The target is a PadR family transcriptional regulator from a Nitrososphaerales archaeon.

Target sequence: MIGRGIFKYIVLQTLKDKPMHGYEIMKTISDRFSGCYAPSAGIVYPTLQMLEDLGYVTAKEESGKKVYFITDEGRKFLEEKEKVVKGIAKNHILPSERISLNKELRSFARLIMTNYWDLTPEEAGKVERIIKEARDKINSLLLEGQ

Starting minibinder sequence: SKEELIELVKYEIENYPDAMEFADFLESTGDEEAAELAKKIRKIAMENFEKNMAILYFKLIEAEKEEEDDDDD

Backbone model:
């Protein structure tokens, strides 16, 4: 679900506070998302290897297991990324009205998607007219705001 | 608040798969314009999901640190 590009940021952010084993990293991320998302070993360990190759993380073996540390270069990368994230966050607030609108859009998409192949030609024509009328009403609303 | 941030995480977790499912549907119609739209939907959904999850993770860490400071007092 989470792509590897963003997961580098999440892993570095996690290691900023203290060194950790791979399992601790997975648990910490899951706990911070309150269990809504739990990364697998299949994304965590390749990401750690990539960060090590980039020089952002280093590993030491302690008691037969690797402990991962963020490096100074990793901290600099994280600091630069945080500036971008903070700038975006100021401009990307999703107010409840837009979340509600998005949920209605998703519900509409699901209705079309689940029924599309079962529509009769008459039903398809009626659905098309309804959609056109909605588009026309939305266009009129947006022009009135001018 | 941490509770509001988690509700946003749940929203992002639900929204991304729905966008991908709709893109899959558009490709299934066999129409070239629908397939091109599906590509755009996937790209936009992926970029927004990655961005929003990074923002939420950052904010959740900040909320944790504020909670720890309050507990120390």
């Amino acid at each position: 679900m989470i792509g590897r590009g963003i997961f580098k940021y999440i892993v570095l952010q996690t290691l900023k506070d203290k060194p950790m084993h791979g399992y601790e990293i997975m648990k910490t991320i899951s706990d911070r998302f309150s269990g809504c998302y739990a990364p697998s070993a299949g994304i965590v360990y390749p990401t750690l290897q990539m960060l090590e190759d980039l020089g952002y993380v280093t590993a030491k073996e302690e008691s037969g297991k690797k402990v991962y540390f963020i490096t100074d270069e990793g901290r600099k990368f994280l600091e630069e990324k945080e500036k971008v994230v903070k700038g975006i966050a100021k401009n990307h607030i999703l107010p409840s009205e837009r979340i509600s609108l998005n949920k209605e859009l998703r519900s509409f998409a699901r209705l079309i998607m689940t029924n599309y192949w079962d529509l009769t030609p008459e039903e398809a024509g009626k659905v098309e007219r309804i959609i056109k009328e909605a588009r026309d009403k939305i266009n009129s609303l947006l022009l009135e705001g001018q | 608040s941490k509770e509001e941030l988690i509700e946003l995480v749940k929203y992002e977790i639900e929204n991304y798969p729905d966008a991908m499912e709709f893109a899959d549907f558009l490709e299934s119609t066999g129409d070239e314009e629908a397939a091109e739209l599906a590509k755009k939907i996937r790209k936009i959904a992926m970029e927004n999901f990655e961005k929003n999850m990074a923002i939420l993770y950052f904010k959740l860490i900040e909320a944790e640190k504020e909670e720890e400071d309050d507990d120390d007092d």

All structures and changes in binding described here are computed predictions, not measurements.

## Variant 1: L8->F

L8, in the binder's first helix, only grazes target I99. With L8->F, computed binding is about the same as for the starting design, which remains the reference. The phenylalanine reaches target I93, L94 and I99, while binder I55 loses contact with target I88. An aromatic ring suits this hydrophobic patch, but the gain may be offset by the loss nearby.

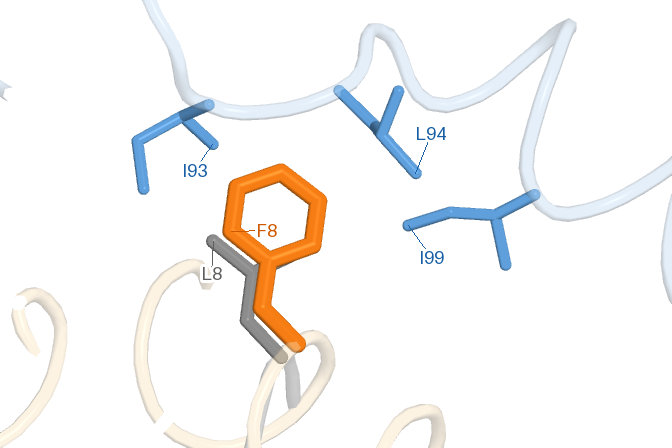
Binder L8->F beside target I93, L94 and I99, with the old side chain in gray, the new one in orange and target residues in blue. These views use one predicted model apiece and draw its polar contacts as dashes; the text goes by what most predictions agree on, which may be fewer bonds.

## Variant 2: Y16->M

Binder Y16, also in the first helix, makes marginal contact with target M1. Y16->M leaves predicted binding essentially unchanged and is not kept. The methionine finds no consistent partner on the target. Since the tyrosine had little contact to lose, this position probably contributes little to the interface.

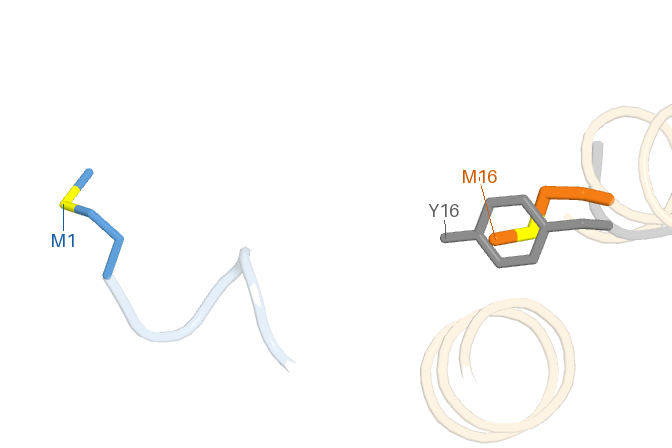
Binder Y16->M near target M1.

## Variant 3: F49->Y

In the binder's second helix, F49 rests against M1 and I2 at the target's N-terminus. The F49->Y variant comes out level with the reference in the prediction, so phenylalanine stays. Tyrosine touches the same residues. The shared ring presumably supplies the contact, with no evident benefit from the added hydroxyl.

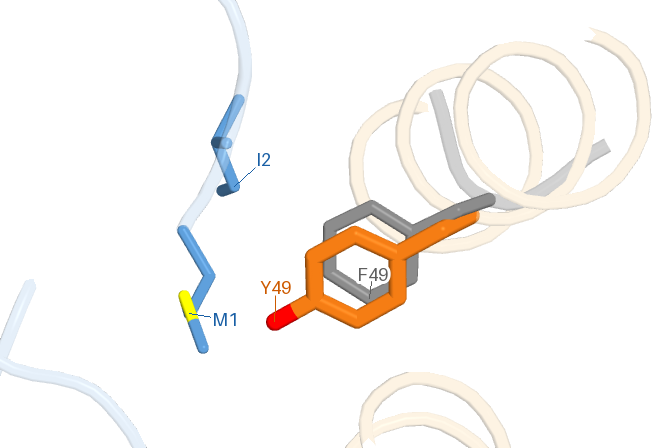
Binder F49->Y with target M1 and I2.

## Variant 4: A54->M

The methyl group of binder A54, in the second helix, touches target I6. A54->M is predicted to improve binding, and this variant becomes the reference.

Methionine keeps the contact with target I6 and extends to Y9 and K81. Binder F58 also changes partners, gaining target Q13 and losing K86. The likely explanation is that a long, flexible, nonpolar side chain fills space that alanine leaves open, meeting the tyrosine ring and the hydrocarbon portion of the lysine.

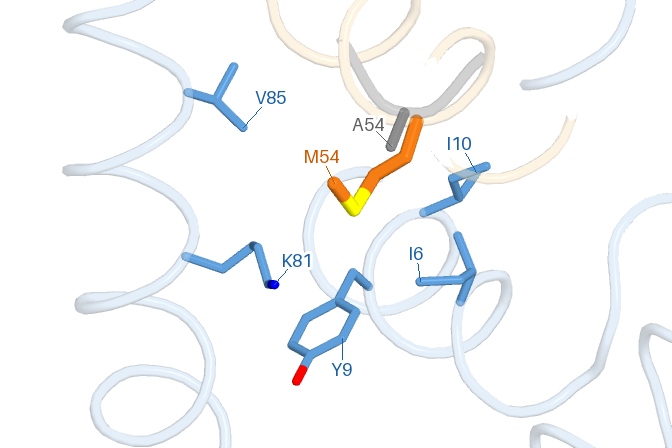
Binder A54->M among target I6, Y9, I10, K81 and V85.

## Variant 5: V9->I

Binder V9 lies in the first helix, against target F33. The replacement V9->I is computed to be unfavorable and is dropped.

Isoleucine still touches target F33, and binder L8 gains contact with target I99. However, hydrogen bonds disappear between binder E50 and the backbone of target G3, and between binder Y57 and target T14. Binder M53 also parts from target Y37. These losses all involve the second helix, suggesting that the extra carbon nudges the binder out of a close fit.

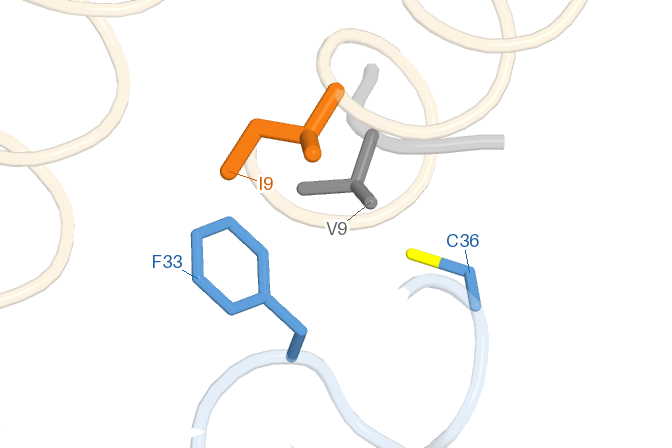
Binder V9->I next to target F33 and C36.

## Variant 6: I61->N

Toward the end of the binder's second helix, I61 contacts target Q13 and R32. Computed binding hardly moves with I61->N, and the reference is unchanged.

Asparagine forms a hydrogen bond to target R32, and binder K65 gains a salt bridge with target D17. Meanwhile, binder Y57 loses its hydrogen bond to target R32, and binder N15 loses one to target N102. The polar gains and losses appear to roughly cancel.

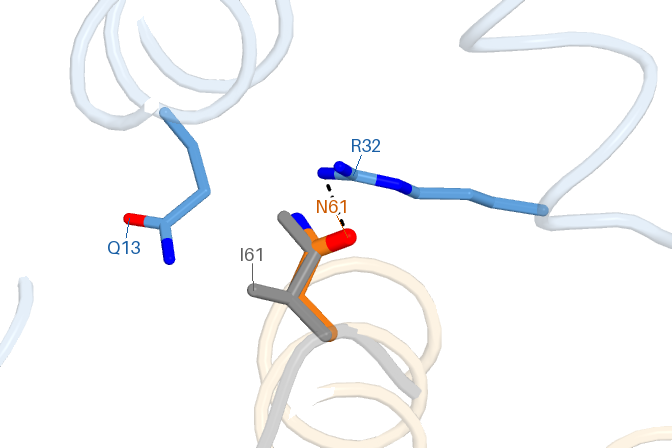
Binder I61->N with target Q13 and R32.

## Variant 7: E14->S

In the current reference, E14 of the binder's first helix is only loosely in touch with target R106. E14->S is computed to be neutral and is not carried forward. The serine makes hydrogen bonds to target R106 through both its side chain and its backbone. These may make up for the lost negative charge, particularly as the glutamate was only weakly engaged.

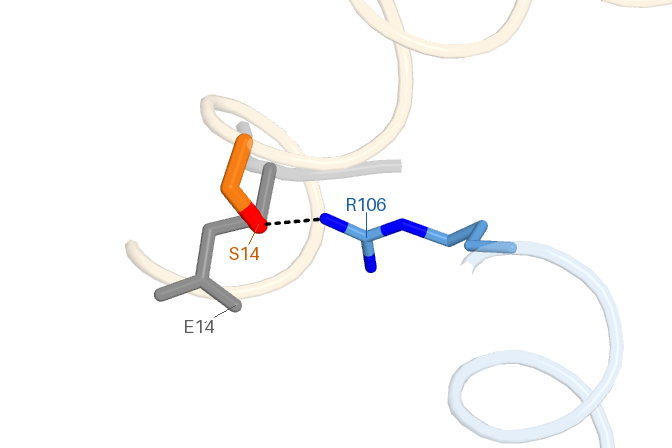
Binder E14->S beside target R106.

## Variant 8: E50->W

Binder E50, in the second helix, touches target I2 and I6 and forms a hydrogen bond to the backbone of target G3. With E50->W, computed binding goes up. The new reference carries both M54 and W50.

Tryptophan contacts target G3, R4, I6, F7, Y37 and I43. The glutamate's hydrogen bond is gone, binder F49 loses target M1 and I2, and binder M53 also loses target I2. The new partners are largely hydrophobic or aromatic, so a broad indole ring probably suits them better than a carboxylate does, enough to outweigh the contacts surrendered at the target's N-terminus.

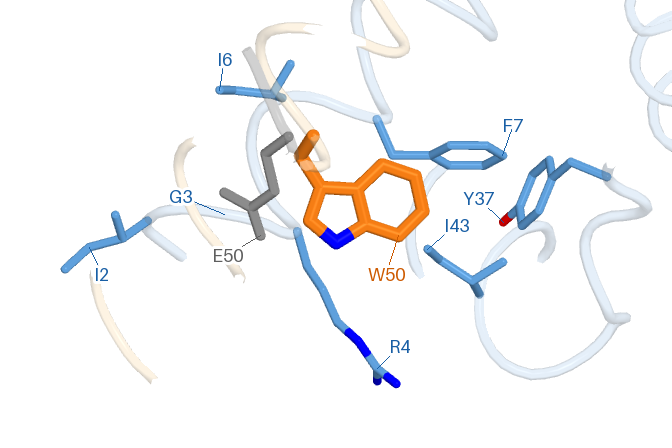
Binder E50->W among target I2, G3, R4, I6, F7, Y37 and I43.

## Variant 9: F58->E

F58, in the binder's second helix, is surrounded by target Y9, Q13, L78, K81, E82 and V85. F58->E is predicted to impair binding severely, and phenylalanine is retained.

The prediction cannot place this variant reliably on the target, so its contacts are unknown. A plausible cause is that the replacement removes a large nonpolar surface and would put a negative charge beside the target's hydrophobic L78 and V85 and its acidic E82.

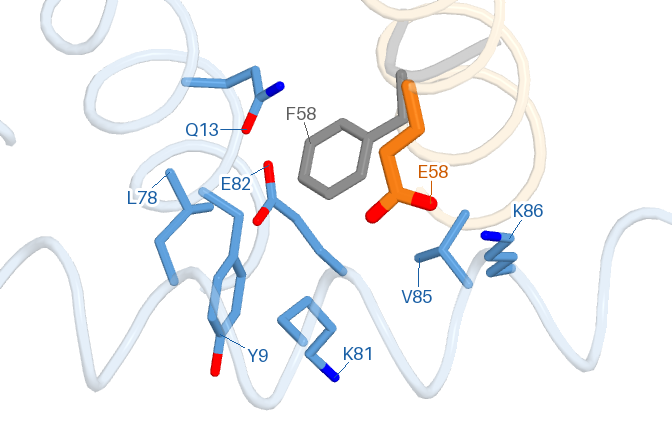
Binder F58->E, laid onto the reference's pose, with target Y9, Q13, L78, K81, E82, V85 and K86.

## Variant 10: E21->D

E21, in the binder's first helix, forms a salt bridge with target R110 and lies against target M113. The E21->D variant comes out neither ahead nor behind in the prediction and is set aside. The shorter aspartate keeps the contact with target M113 but loses the salt bridge. That ion pair therefore seems to add little, as is common where charges are exposed to water.

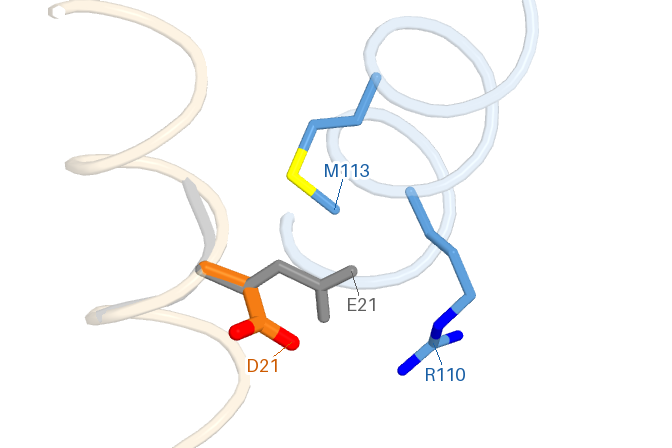
Binder E21->D with target R110 and M113.

## Variant 11: E47->D

Binder E47, in the second helix, touches target I2. E47->D has no appreciable effect on predicted binding, and the reference stays as it is. Aspartate trades the contact with target I2 for a hydrogen bond to the backbone of target G3, while binder E21 loses its salt bridge with target R110. The exchange appears to be about even.

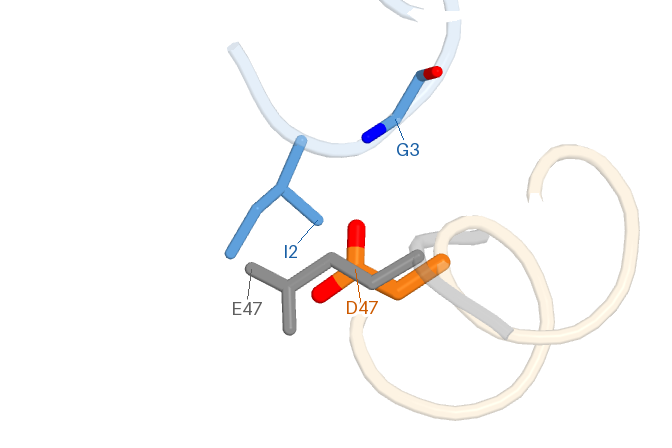
Binder E47->D near target I2 and G3.

## Variant 12: N15->L and I55->D

Binder N15, in the first helix, forms a hydrogen bond to target N102. Binder I55, in the second, sits against target V85 and I88. With N15->L and I55->D together, computed binding goes down sharply, and neither replacement is kept.

The leucine touches target R106 in place of the hydrogen bond, and the aspartate touches target A89 instead of V85 and I88. Binder M54 gains target V85 but loses K81, and binder F58 loses target Y9 and K81. A charge facing a hydrophobic patch could be costly and could unsettle these neighbors, although this variant cannot separate the effects of the two replacements.

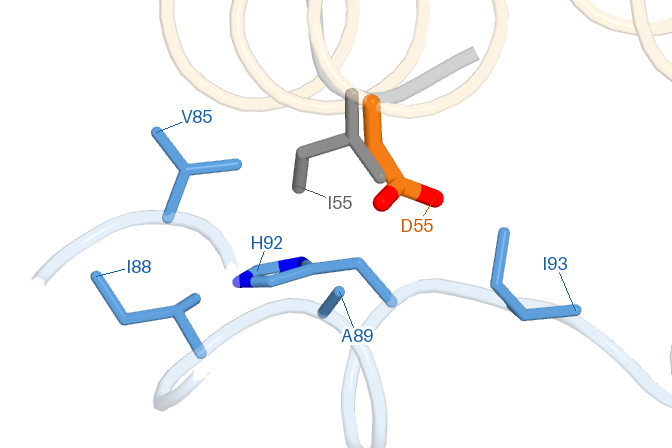
Binder I55->D with target V85, I88, A89, H92 and I93.

## Variant 13: N15->I

Here binder N15, the hydrogen-bond partner of target N102, is replaced alone. N15->I is computed to be neither favorable nor unfavorable, and asparagine stays.

Like leucine, isoleucine gives up the hydrogen bond and rests against target R106. A nonpolar residue is thus tolerated here, which points to I55->D as the likelier cause of the drop in variant 12. This remains an inference, since leucine and isoleucine differ in shape and I55->D is not tested alone.

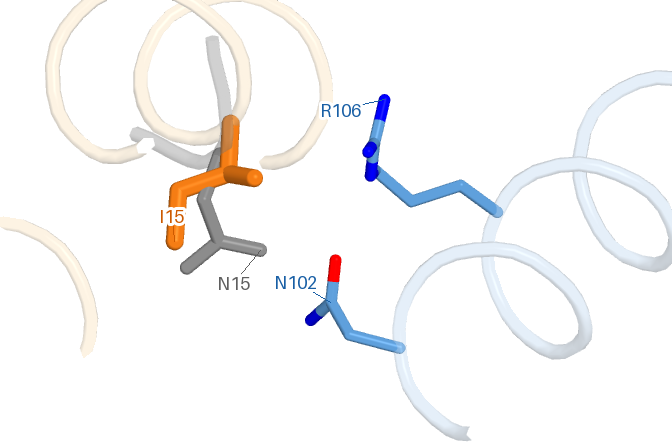
Binder N15->I between target N102 and R106.

## Variant 14: E47->D and I61->V

Both positions are in the binder's second helix, where E47 touches target I2 and I61 touches target Q13 and R32. The variant combining E47->D and I61->V comes out ahead in the prediction. It becomes the reference, adding D47 and V61 to W50 and M54.

Aspartate again forms a hydrogen bond to the backbone of target G3. Valine keeps the contact with target R32 and gives up Q13. E47->D alone was neutral, so the gain may come from the valine or from the combination, but I61->V is not tested by itself. The contacts do not clearly explain the improvement.

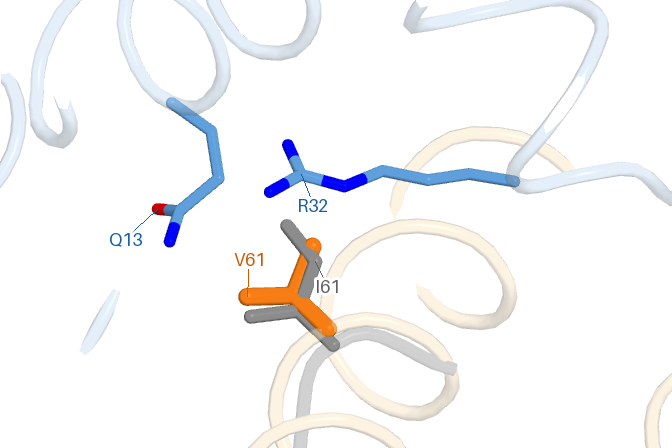
Binder I61->V with target Q13 and R32.

## Variant 15: F58->L

Binder F58 still occupies the site formed by target Y9, Q13, L78, K81, E82 and V85. F58->L is computed to be strongly unfavorable and is discarded.

Leucine keeps target Q13, E82 and V85 but does not reach Y9, L78 or K81. Nearby, binder M54 loses target K81, binder I55 shifts from target I88 to A89, and binder K59 loses a hydrogen bond to the backbone of target V85. Since both glutamate and leucine fare poorly, hydrophobicity alone seems insufficient. The site probably needs the size and flat shape of the aromatic ring.

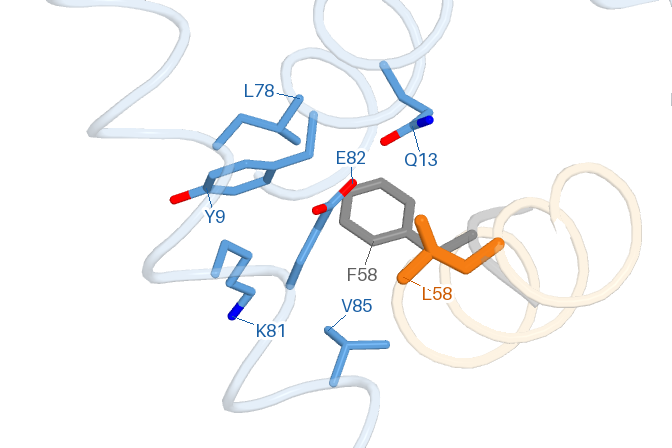
Binder F58->L among target Y9, Q13, L78, K81, E82 and V85.

## Variant 16: E21->D

In the present reference, binder E21 touches target M113 but has no salt bridge with target R110. E21->D leaves computed binding about where it was and is not adopted. Aspartate makes only faint contact with target R110 and M113. Together with variant 10, this suggests that the length of this acidic side chain matters little.

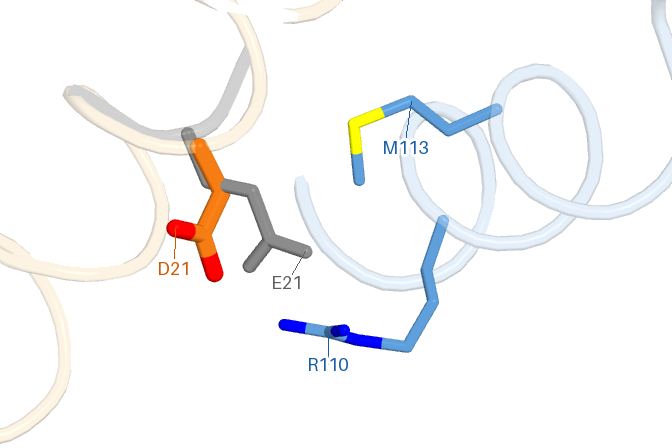
Binder E21->D beside target R110 and M113.

## The resulting design

The best design overall is variant 14, which carries E47->D, E50->W, A54->M and I61->V. Its predicted binding is far better than that of the starting design, and its interface is modelled with confidence.

Final minibinder sequence: SKEELIELVKYEIENYPDAMEFADFLESTGDEEAAELAKKIRKIAMDNFWKNMMILYFKLVEAEKEEEDDDDD

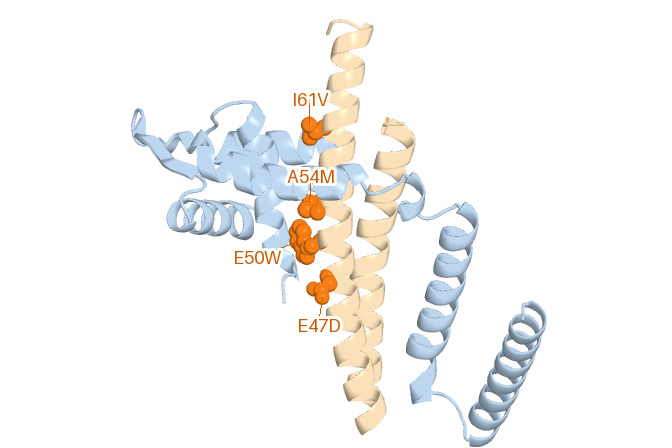
The whole final complex, with the target in pale blue, the binder in pale orange and the side chains that differ from the start as orange spheres.

## What this target wants from a binder

The predictions favor well-fitted nonpolar side chains along the binder's second helix. Position 50 benefits from a large aromatic, tryptophan, against target I6, F7, Y37 and I43. Position 54 benefits from the reach of methionine toward target Y9 and K81. Position 58 favors phenylalanine, which spans target Y9, L78 and V85, and position 55 probably needs to stay hydrophobic against target V85 and I88. D47 and V61 are favored as a pair.

Other modelled contacts are not probed by any replacement. Binder Y57 lies against target I10, I29 and F33 and forms hydrogen bonds to target T14 and R32. In the first helix, binder Y11 meets target L94, I99 and N102, binder F22 and F25 cover target M113, and binder D18 pairs with target R106 and R110.

The predictions argue against a charged or smaller residue at binder position 58, against enlarging valine to isoleucine at position 9 and, less certainly, against an acid at position 55. The single replacements tried at binder positions 8, 14, 15, 16, 21 and 49 make little difference. A new hydrogen bond or extra contact is not enough by itself, and the clearest predicted gains come from filling hydrophobic space on the target while keeping F58 seated.